Target, the periplasmic component of a bacterial mercuric transport protein: MKTLALMSLFVLTSLNALAAPKTVTLEVPTMNCVTCPFTVEKALQKVDGVSKAEVTFKTKLAVVTFDDEKSTVKALTEATTNAGYPSTLKE

Starting binder, a nanobody (VHH): QVQLVESGGGLVRTGGSLRLSCAASGSLSVYYATKWYRQAPGLQREWIATIWIDGDIFYASSVEGRFTGSRENEETVYLYLNNLEPEDTAVYYCEVYDAETGESYWGQGTQVTVSS

Structure prediction before any mutation:
């Protein structure tokens, strides 16, 4: 009753939560420079639906959280490739 | 090991404005970005803005046009919240990620409450 009215307001914020984020890990083996992670992270964050991209130099990995209703793993790997850093999904 | 402290939250009426600060115990320029998130009670944390070291700023679509980020200096970034609405009520956090170590550092958050 009152919870449904609050859920209507939370439905506006729950639209963001209904876009239940997915997290994947990409291998980015060509990150061989200290500024490479910045370029990769920025390319990933530019993809519509990405909320977090954590790129670590030592591991050559990018951990990406995204809305799978707005984007795909292919869009993520294309973004890093277009930035000069080909990547693949780590299974 | 940077420590982040958010401030500037408070109670404001619908249509009001606030300026949030994220103050660091050291230089933020050693991180590629400082990010803003918010979390309303019972909801998942929501990304809202990324202030990049090169000066670019990315916004979530839910806040674009109403919120503005800026870098004040090497230790402080701001988030200007304009045209606030009740659904903007949340705890606002800043965060940095260390690409060398893989560690995230978060502030304790600042409460923003928007009343009718």
């Amino acid at each position: 009753m009152k919870t449904l009215a609050l859920m209507s307001l939370f439905v506006l914020t729950s639209l963001n939560a209904l876009a239940a984020p997915k997290t994947v890990t990409l291998e980015v083996p060509t990150m061989n420079c200290v500024t490479c992670p910045f370029t990769v992270e920025k390319a990933l964050q530019k993809v519509d639906g990405v909320s977090k991209a954590e790129v670590t130099f030592k591991t050559k990995l990018a951990v990406v959280t995204f809305d799978d209703e707005k984007s795909t793993v292919k869009a993520l790997t294309e973004a890093t490739t277009n930035a000069g850093y080909p990547s693949t999904l780590k299974e | 090991q940077v420590q982040l402290v958010e401030s500037g939250g408070g109670l404001v009426r619908t249509g009001g404005s606030l300026r949030l600060s994220c103050a660091a115990s050291g230089s933020l320029s050693v991180y590629y970005a400082t990010k803003w998130y918010r979390q309303a009670p019972g909801l998942q944390r929501e990304w809202i803005a990324t202030i990049w070291i090169d000066g670019d700023i990315f916004y979530a679509s839910s806040v674009e046009g109403r919120f503005t980020g800026s870098r004040e200096n090497e230790e402080t970034v701001y988030l200007y919240l304009n045209n606030l609405e009740p659904e903007d009520t949340a705890v606002y956090y800043c965060e940095v990620y260390d690409a060398e170590t893989g560690e995230s550092y978060w502030g304790q958050g600042t409460q923003v409450t928007v009343s009718s």

The site spans a target helix carrying P37, F38, E41, K42, Q45 and K46, the neighbouring strand from S51 to T56, and loop residues including V34, F57 and K58. The binder's CDR1 and CDR2 mainly face the helix, while CDR3 lies along the strand and the loop after it. Residues are numbered sequentially along each chain, not by an antibody scheme. All structures and outcomes here are model predictions, and none has been checked by experiment.

Each design carries substitutions in the binder and is compared with the baseline, the best design up to that point.

With E100F, the binder is predicted to hold the target more firmly. The glutamate at this CDR3 position only grazes target T56 and K58, whereas the phenylalanine rests against target F57. The gain probably comes from replacing a little-used charge with a ring that can bury nonpolar surface. E100F joins the baseline.

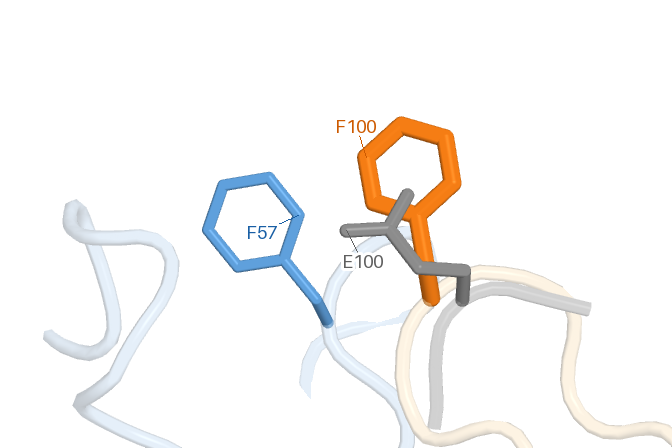
E100F beside target F57, with the old side chain in gray, the new one in orange and target residues in blue. In every panel, a dashed line is a polar contact in that particular model; some don't hold up in repeat predictions, and the text doesn't count them.

Introduced into the baseline, Y97E/A99V produces a large predicted loss in binding. In CDR3, Y97 lies against target E54 and V55 and hydrogen-bonds to T56, while A99 pairs its backbone with that of target F57. The variant has no reliable modelled pose. A carboxylate near E54 could be repelled, and a branched valine could disturb the backbone pairing, but the two effects cannot be separated.

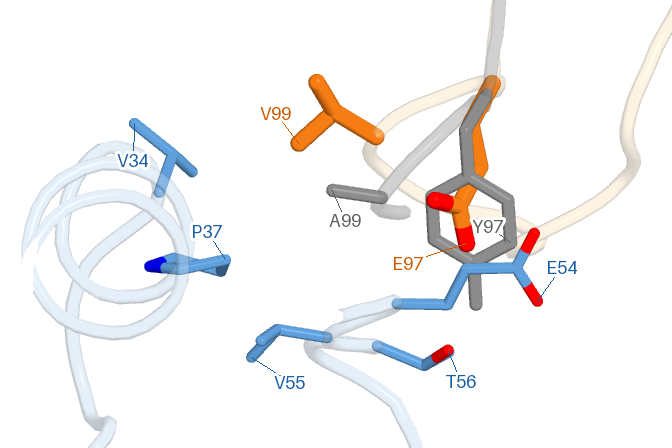
Y97E/A99V laid onto the baseline pose, with target V34, P37, E54, V55 and T56.

With Y97F, the modelled hold on the target is essentially unchanged. The ring still covers target E54 and V55, and the hydrogen bond to T56 goes with the hydroxyl. That bond therefore seems to add little net benefit. The baseline keeps Y97.

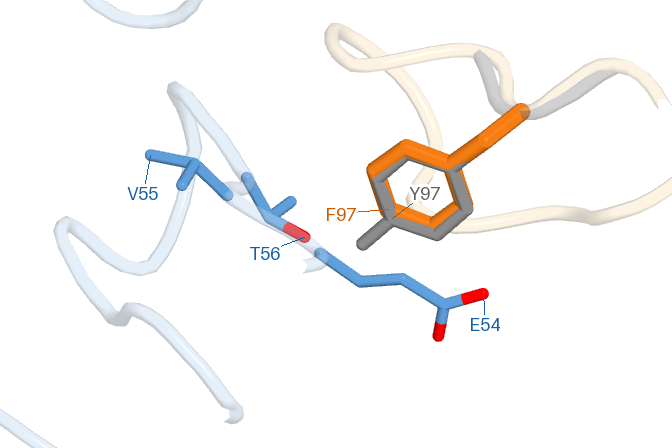
Y97F with target E54, V55 and T56.

Applied to this binder, E95Y/Y97I is predicted to be strongly detrimental. The pair removes the negative charge of CDR3 residue E95 from beside target E54, but also takes away the ring at 97, and the complex can no longer be modelled with confidence. Isoleucine may cover the strand poorly, or tyrosine may crowd position 95. Neither is tried alone.

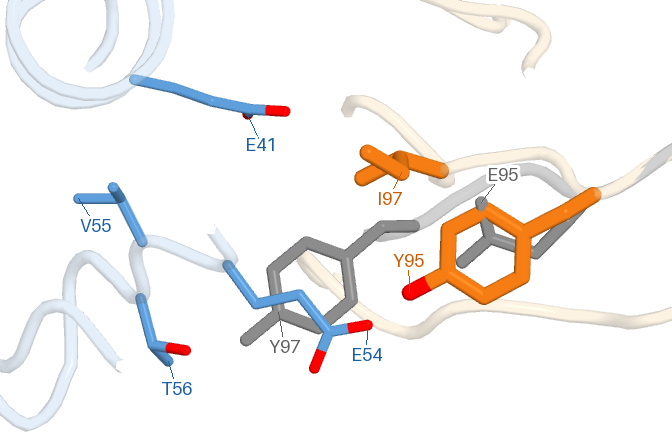
E95Y/Y97I laid onto the baseline pose, with target E41, E54, V55 and T56.

With F58I in place, the binder is expected to underperform the baseline. F58, in CDR2, spreads across target K42, Q45 and K46, while isoleucine reaches only Q45. Binder T50 also loses its hydrogen bond to Q45, and new contacts from binder K35 and F100 do not make up the difference. A broad ring probably suits the long aliphatic stems of these helix side chains better.

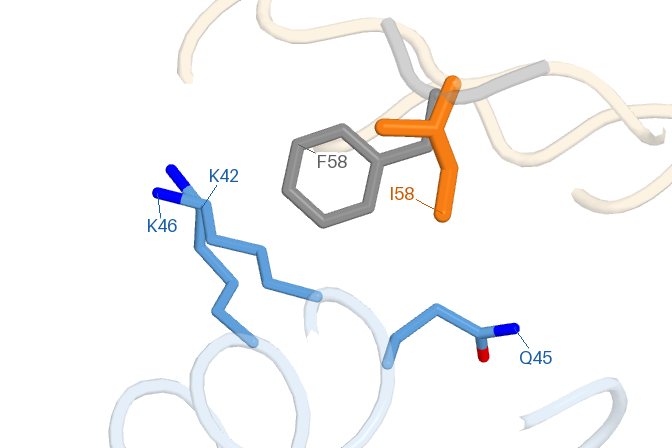
F58I with target K42, Q45 and K46.

When introduced into this binder, S104V impairs predicted binding. This CDR3 serine hydrogen-bonds to target E54 in the starting model but only brushes it in the current baseline, as does the valine. Elsewhere, new hydrogen bonds form to the target backbone, while binder T50 loses its bond to Q45 and binder I53 leaves F38. These mixed changes do not clearly explain the loss.

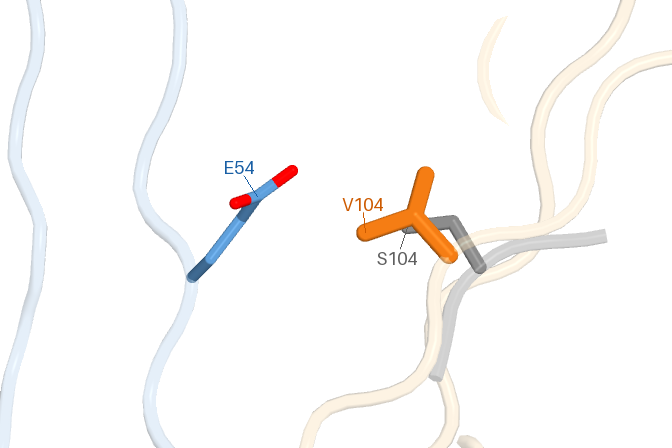
S104V with target E54.

With Y32F, the model has the binder holding the target more firmly. The CDR1 tyrosine sits against target P37 and F38 and hydrogen-bonds to the backbone of V34. Phenylalanine gives up that bond and keeps the ring contacts. In such a nonpolar spot, the bond may not repay the cost of stripping water from the hydroxyl. Y32F is carried forward with E100F.

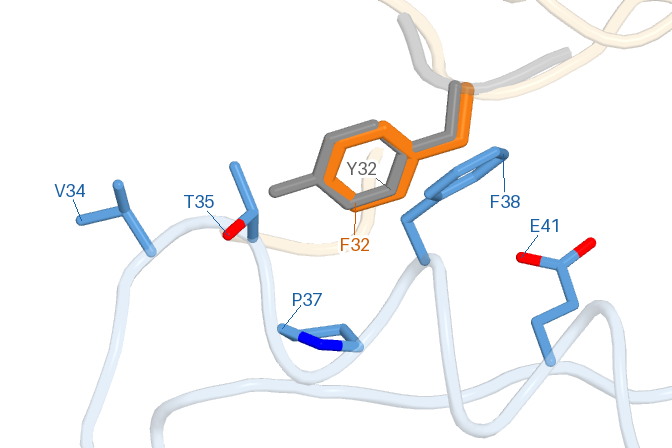
Y32F with target V34, T35, P37, F38 and E41.

Introduced into the new baseline, D54T/F58H causes a steep fall in computed binding. In CDR2, threonine keeps the contact that D54 makes with target F38 but loses the salt bridge to K42. Histidine at 58 leaves target K42 and K46 and hardly reaches Q45. Binder D56 also loses its close packing with K42, and F100 shifts from target V34 toward K58. Both substitutions reduce contact with the helix, so either could be responsible.

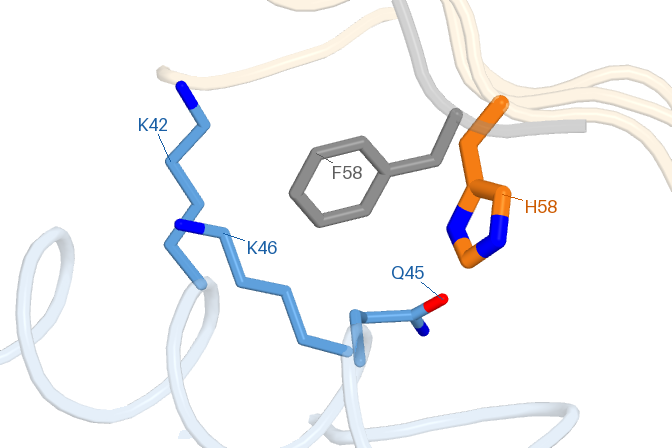
F58H, from the D54T/F58H design, with target K42, Q45 and K46.

With D56N, the predicted hold on the target loosens sharply. Asparagine is about the size of the CDR2 aspartate and still lies against target K42, but it cannot form the salt bridge. Because the shape is so similar, this design is good evidence that the negative charge itself matters here.

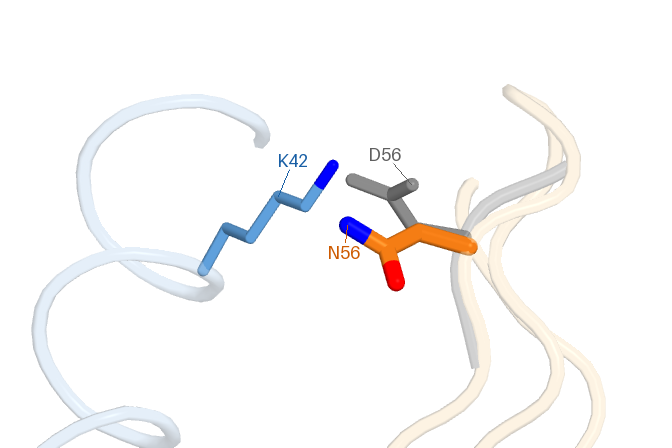
D56N with target K42.

Applied to this binder, F32K is predicted to be very harmful to binding. The ring that meets target P37 and F38 becomes a flexible, charged chain, and no dependable pose emerges. A lysine is probably a poor partner for this hydrophobic patch, even with target E41 nearby.

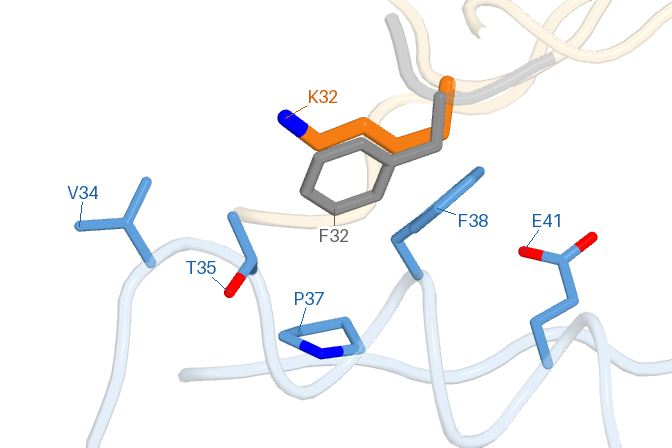
F32K with target V34, T35, P37, F38 and E41.

With F32L in place, the modelled binder falls far short of the baseline. Again the pose is too uncertain for contacts to be read. Leucine is nonpolar, so hydrophobicity alone seems insufficient at 32, and target P37 and F38 may need the flat face of a ring.

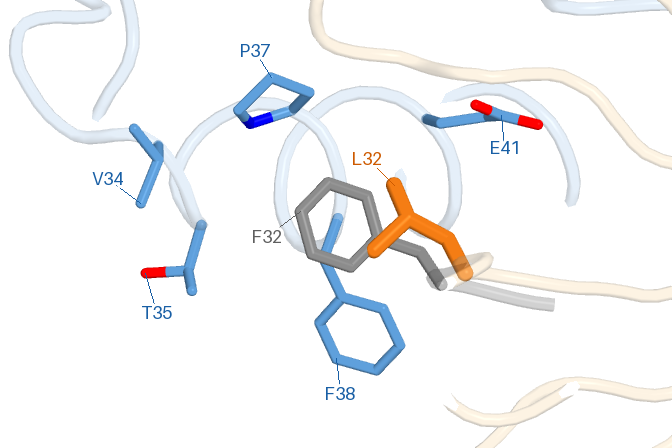
F32L with target V34, T35, P37, F38 and E41.

When introduced into this binder, F32V weakens predicted binding. Valine still touches target F38 but no longer reaches P37, consistent with a side chain too short to cover the patch. The contacts do not explain why the loss is milder than with leucine.

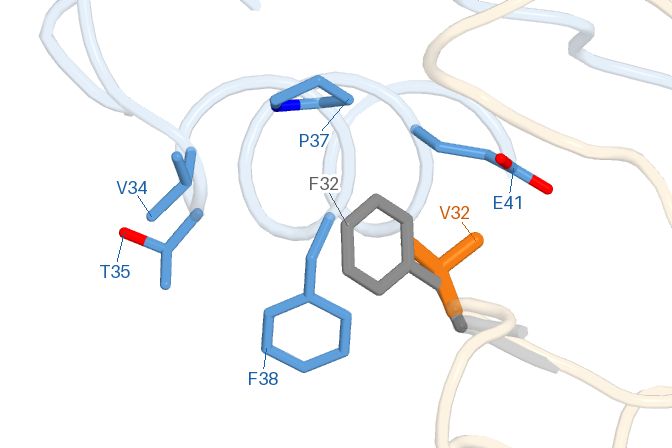
F32V with target V34, T35, P37, F38 and E41.

With F32P, the binder is predicted to hold the target much less firmly. Like valine, proline keeps target F38 and loses P37. It also restricts the backbone and removes an amide hydrogen, which may distort CDR1 and account for the larger penalty.

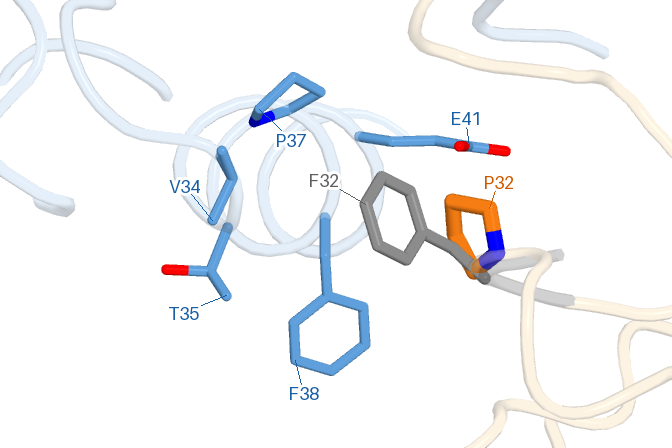
F32P with target V34, T35, P37, F38 and E41.

Introduced into the baseline, F58W/E95K produces a predicted gain in binding. Tryptophan spans target K42, Q45 and K46 as phenylalanine does, with a larger ring system. Lysine at 95 turns a like-charge pairing with target E54 into a salt bridge. The charge reversal is the more visible change, but neither substitution is isolated, so the credit belongs to the pair. Both enter the baseline.

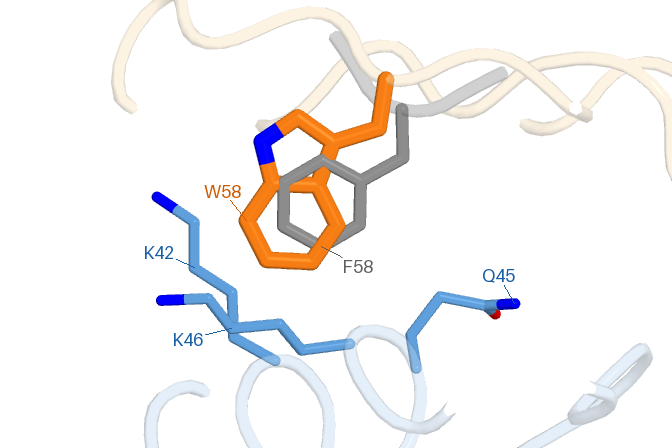
F58W, from the F58W/E95K design, with target K42, Q45 and K46.

With K35S/D54L, the computed hold on the target becomes far looser. In the baseline, K35 at the end of CDR1 forms a salt bridge with target E41 and a hydrogen bond with Q45, while D54 touches target F38 and pairs with K42. The variant yields no trustworthy pose. Removing complementary charges from both positions is a likely cause, though their shares are unknown.

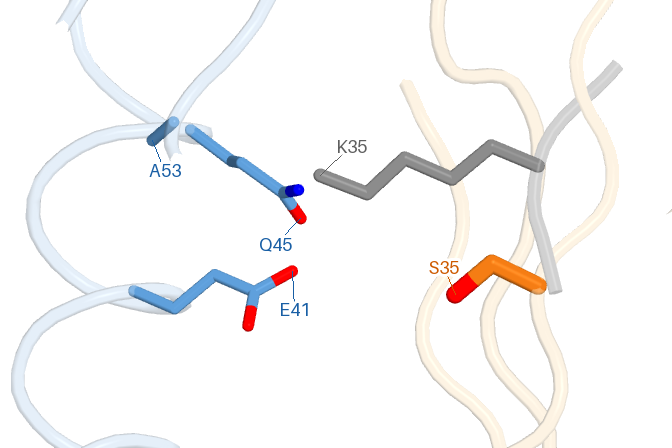
K35S, from the K35S/D54L design, with target E41, Q45 and A53.

Applied to this binder, W52Y is predicted to be highly unfavorable. The CDR2 tryptophan lies across target F38, E41, K42 and Q45. Tyrosine gains a hydrogen bond to E41 but loses Q45. Binder K35 also loses its bond to Q45, Y37 its bond to the target S51 backbone, and I53 its contact with F38, while F100 picks up target K58. The larger indole appears to seat the surrounding interface in a way that a new hydrogen bond cannot replace.

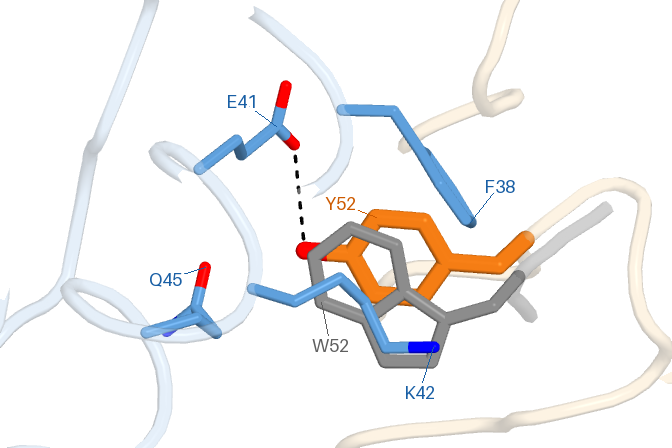
W52Y with target F38, E41, K42 and Q45.

With F32M in place, the binder is expected to trail the baseline by a wide margin. Methionine keeps target P37 and F38 and even reaches E41. Elsewhere, however, binder Y37 loses its bond to the target S51 backbone, W47 leaves Q45, and F100 leaves V34. A flexible chain may touch the same residues as a rigid ring without positioning the binder as well.

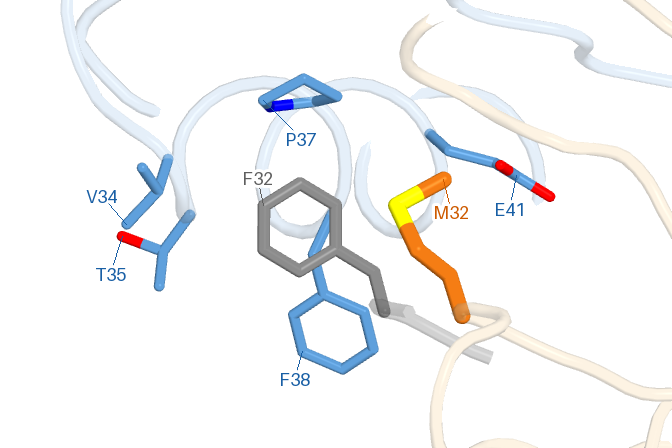
F32M with target V34, T35, P37, F38 and E41.

The best design overall is Y32F/F58W/E95K/E100F. It has a confidently modelled interface and is predicted to bind far better than the starting nanobody.

Final sequence: QVQLVESGGGLVRTGGSLRLSCAASGSLSVYFATKWYRQAPGLQREWIATIWIDGDIWYASSVEGRFTGSRENEETVYLYLNNLEPEDTAVYYCKVYDAFTGESYWGQGTQVTVSS

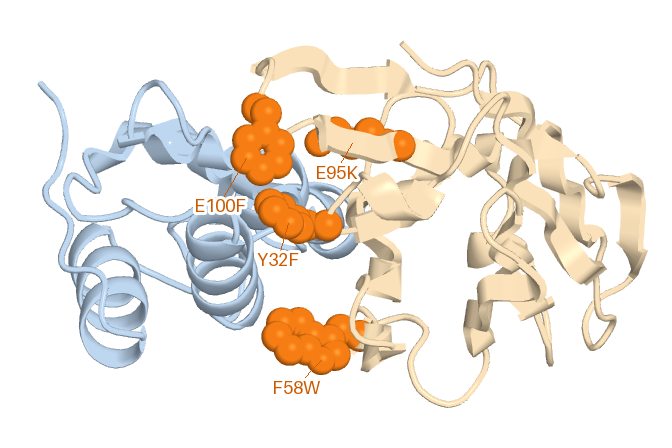
The final complex, with the target in pale blue, the binder in pale orange and the side chains that differ from the start as orange spheres.

Taken together, the predictions favor a binder that covers this target with aromatic rings and matches its charges. On the helix, binder position 32 does best with phenylalanine against target P37 and F38, and position 52 with tryptophan across F38, E41, K42 and Q45. Position 58 suits a large aromatic over K42, Q45 and K46. In CDR3, phenylalanine at 100 meets target V34 and F57, and either tyrosine or phenylalanine serves at 97 over E54 and V55.

Among the charges, the clearest predicted need is for aspartate at binder position 56, facing target K42. The favored design also pairs D54 with target K42, K35 with E41, and K95 with E54, although these positions change only alongside others. It retains A99, whose backbone bonds to target F57, and the small polar S104 near target E54.

The predictions argue against nonaromatic residues at 32, smaller side chains at 52 or 58, neutralizing D56, and valine at 104. Designs that remove the ring at 97 or the charges at 35 and 54 also fare poorly, on the weaker evidence of paired substitutions. Hydroxyl hydrogen bonds at 32 and 97 appear dispensable, and gaining one at 52 is not expected to repay the lost ring surface.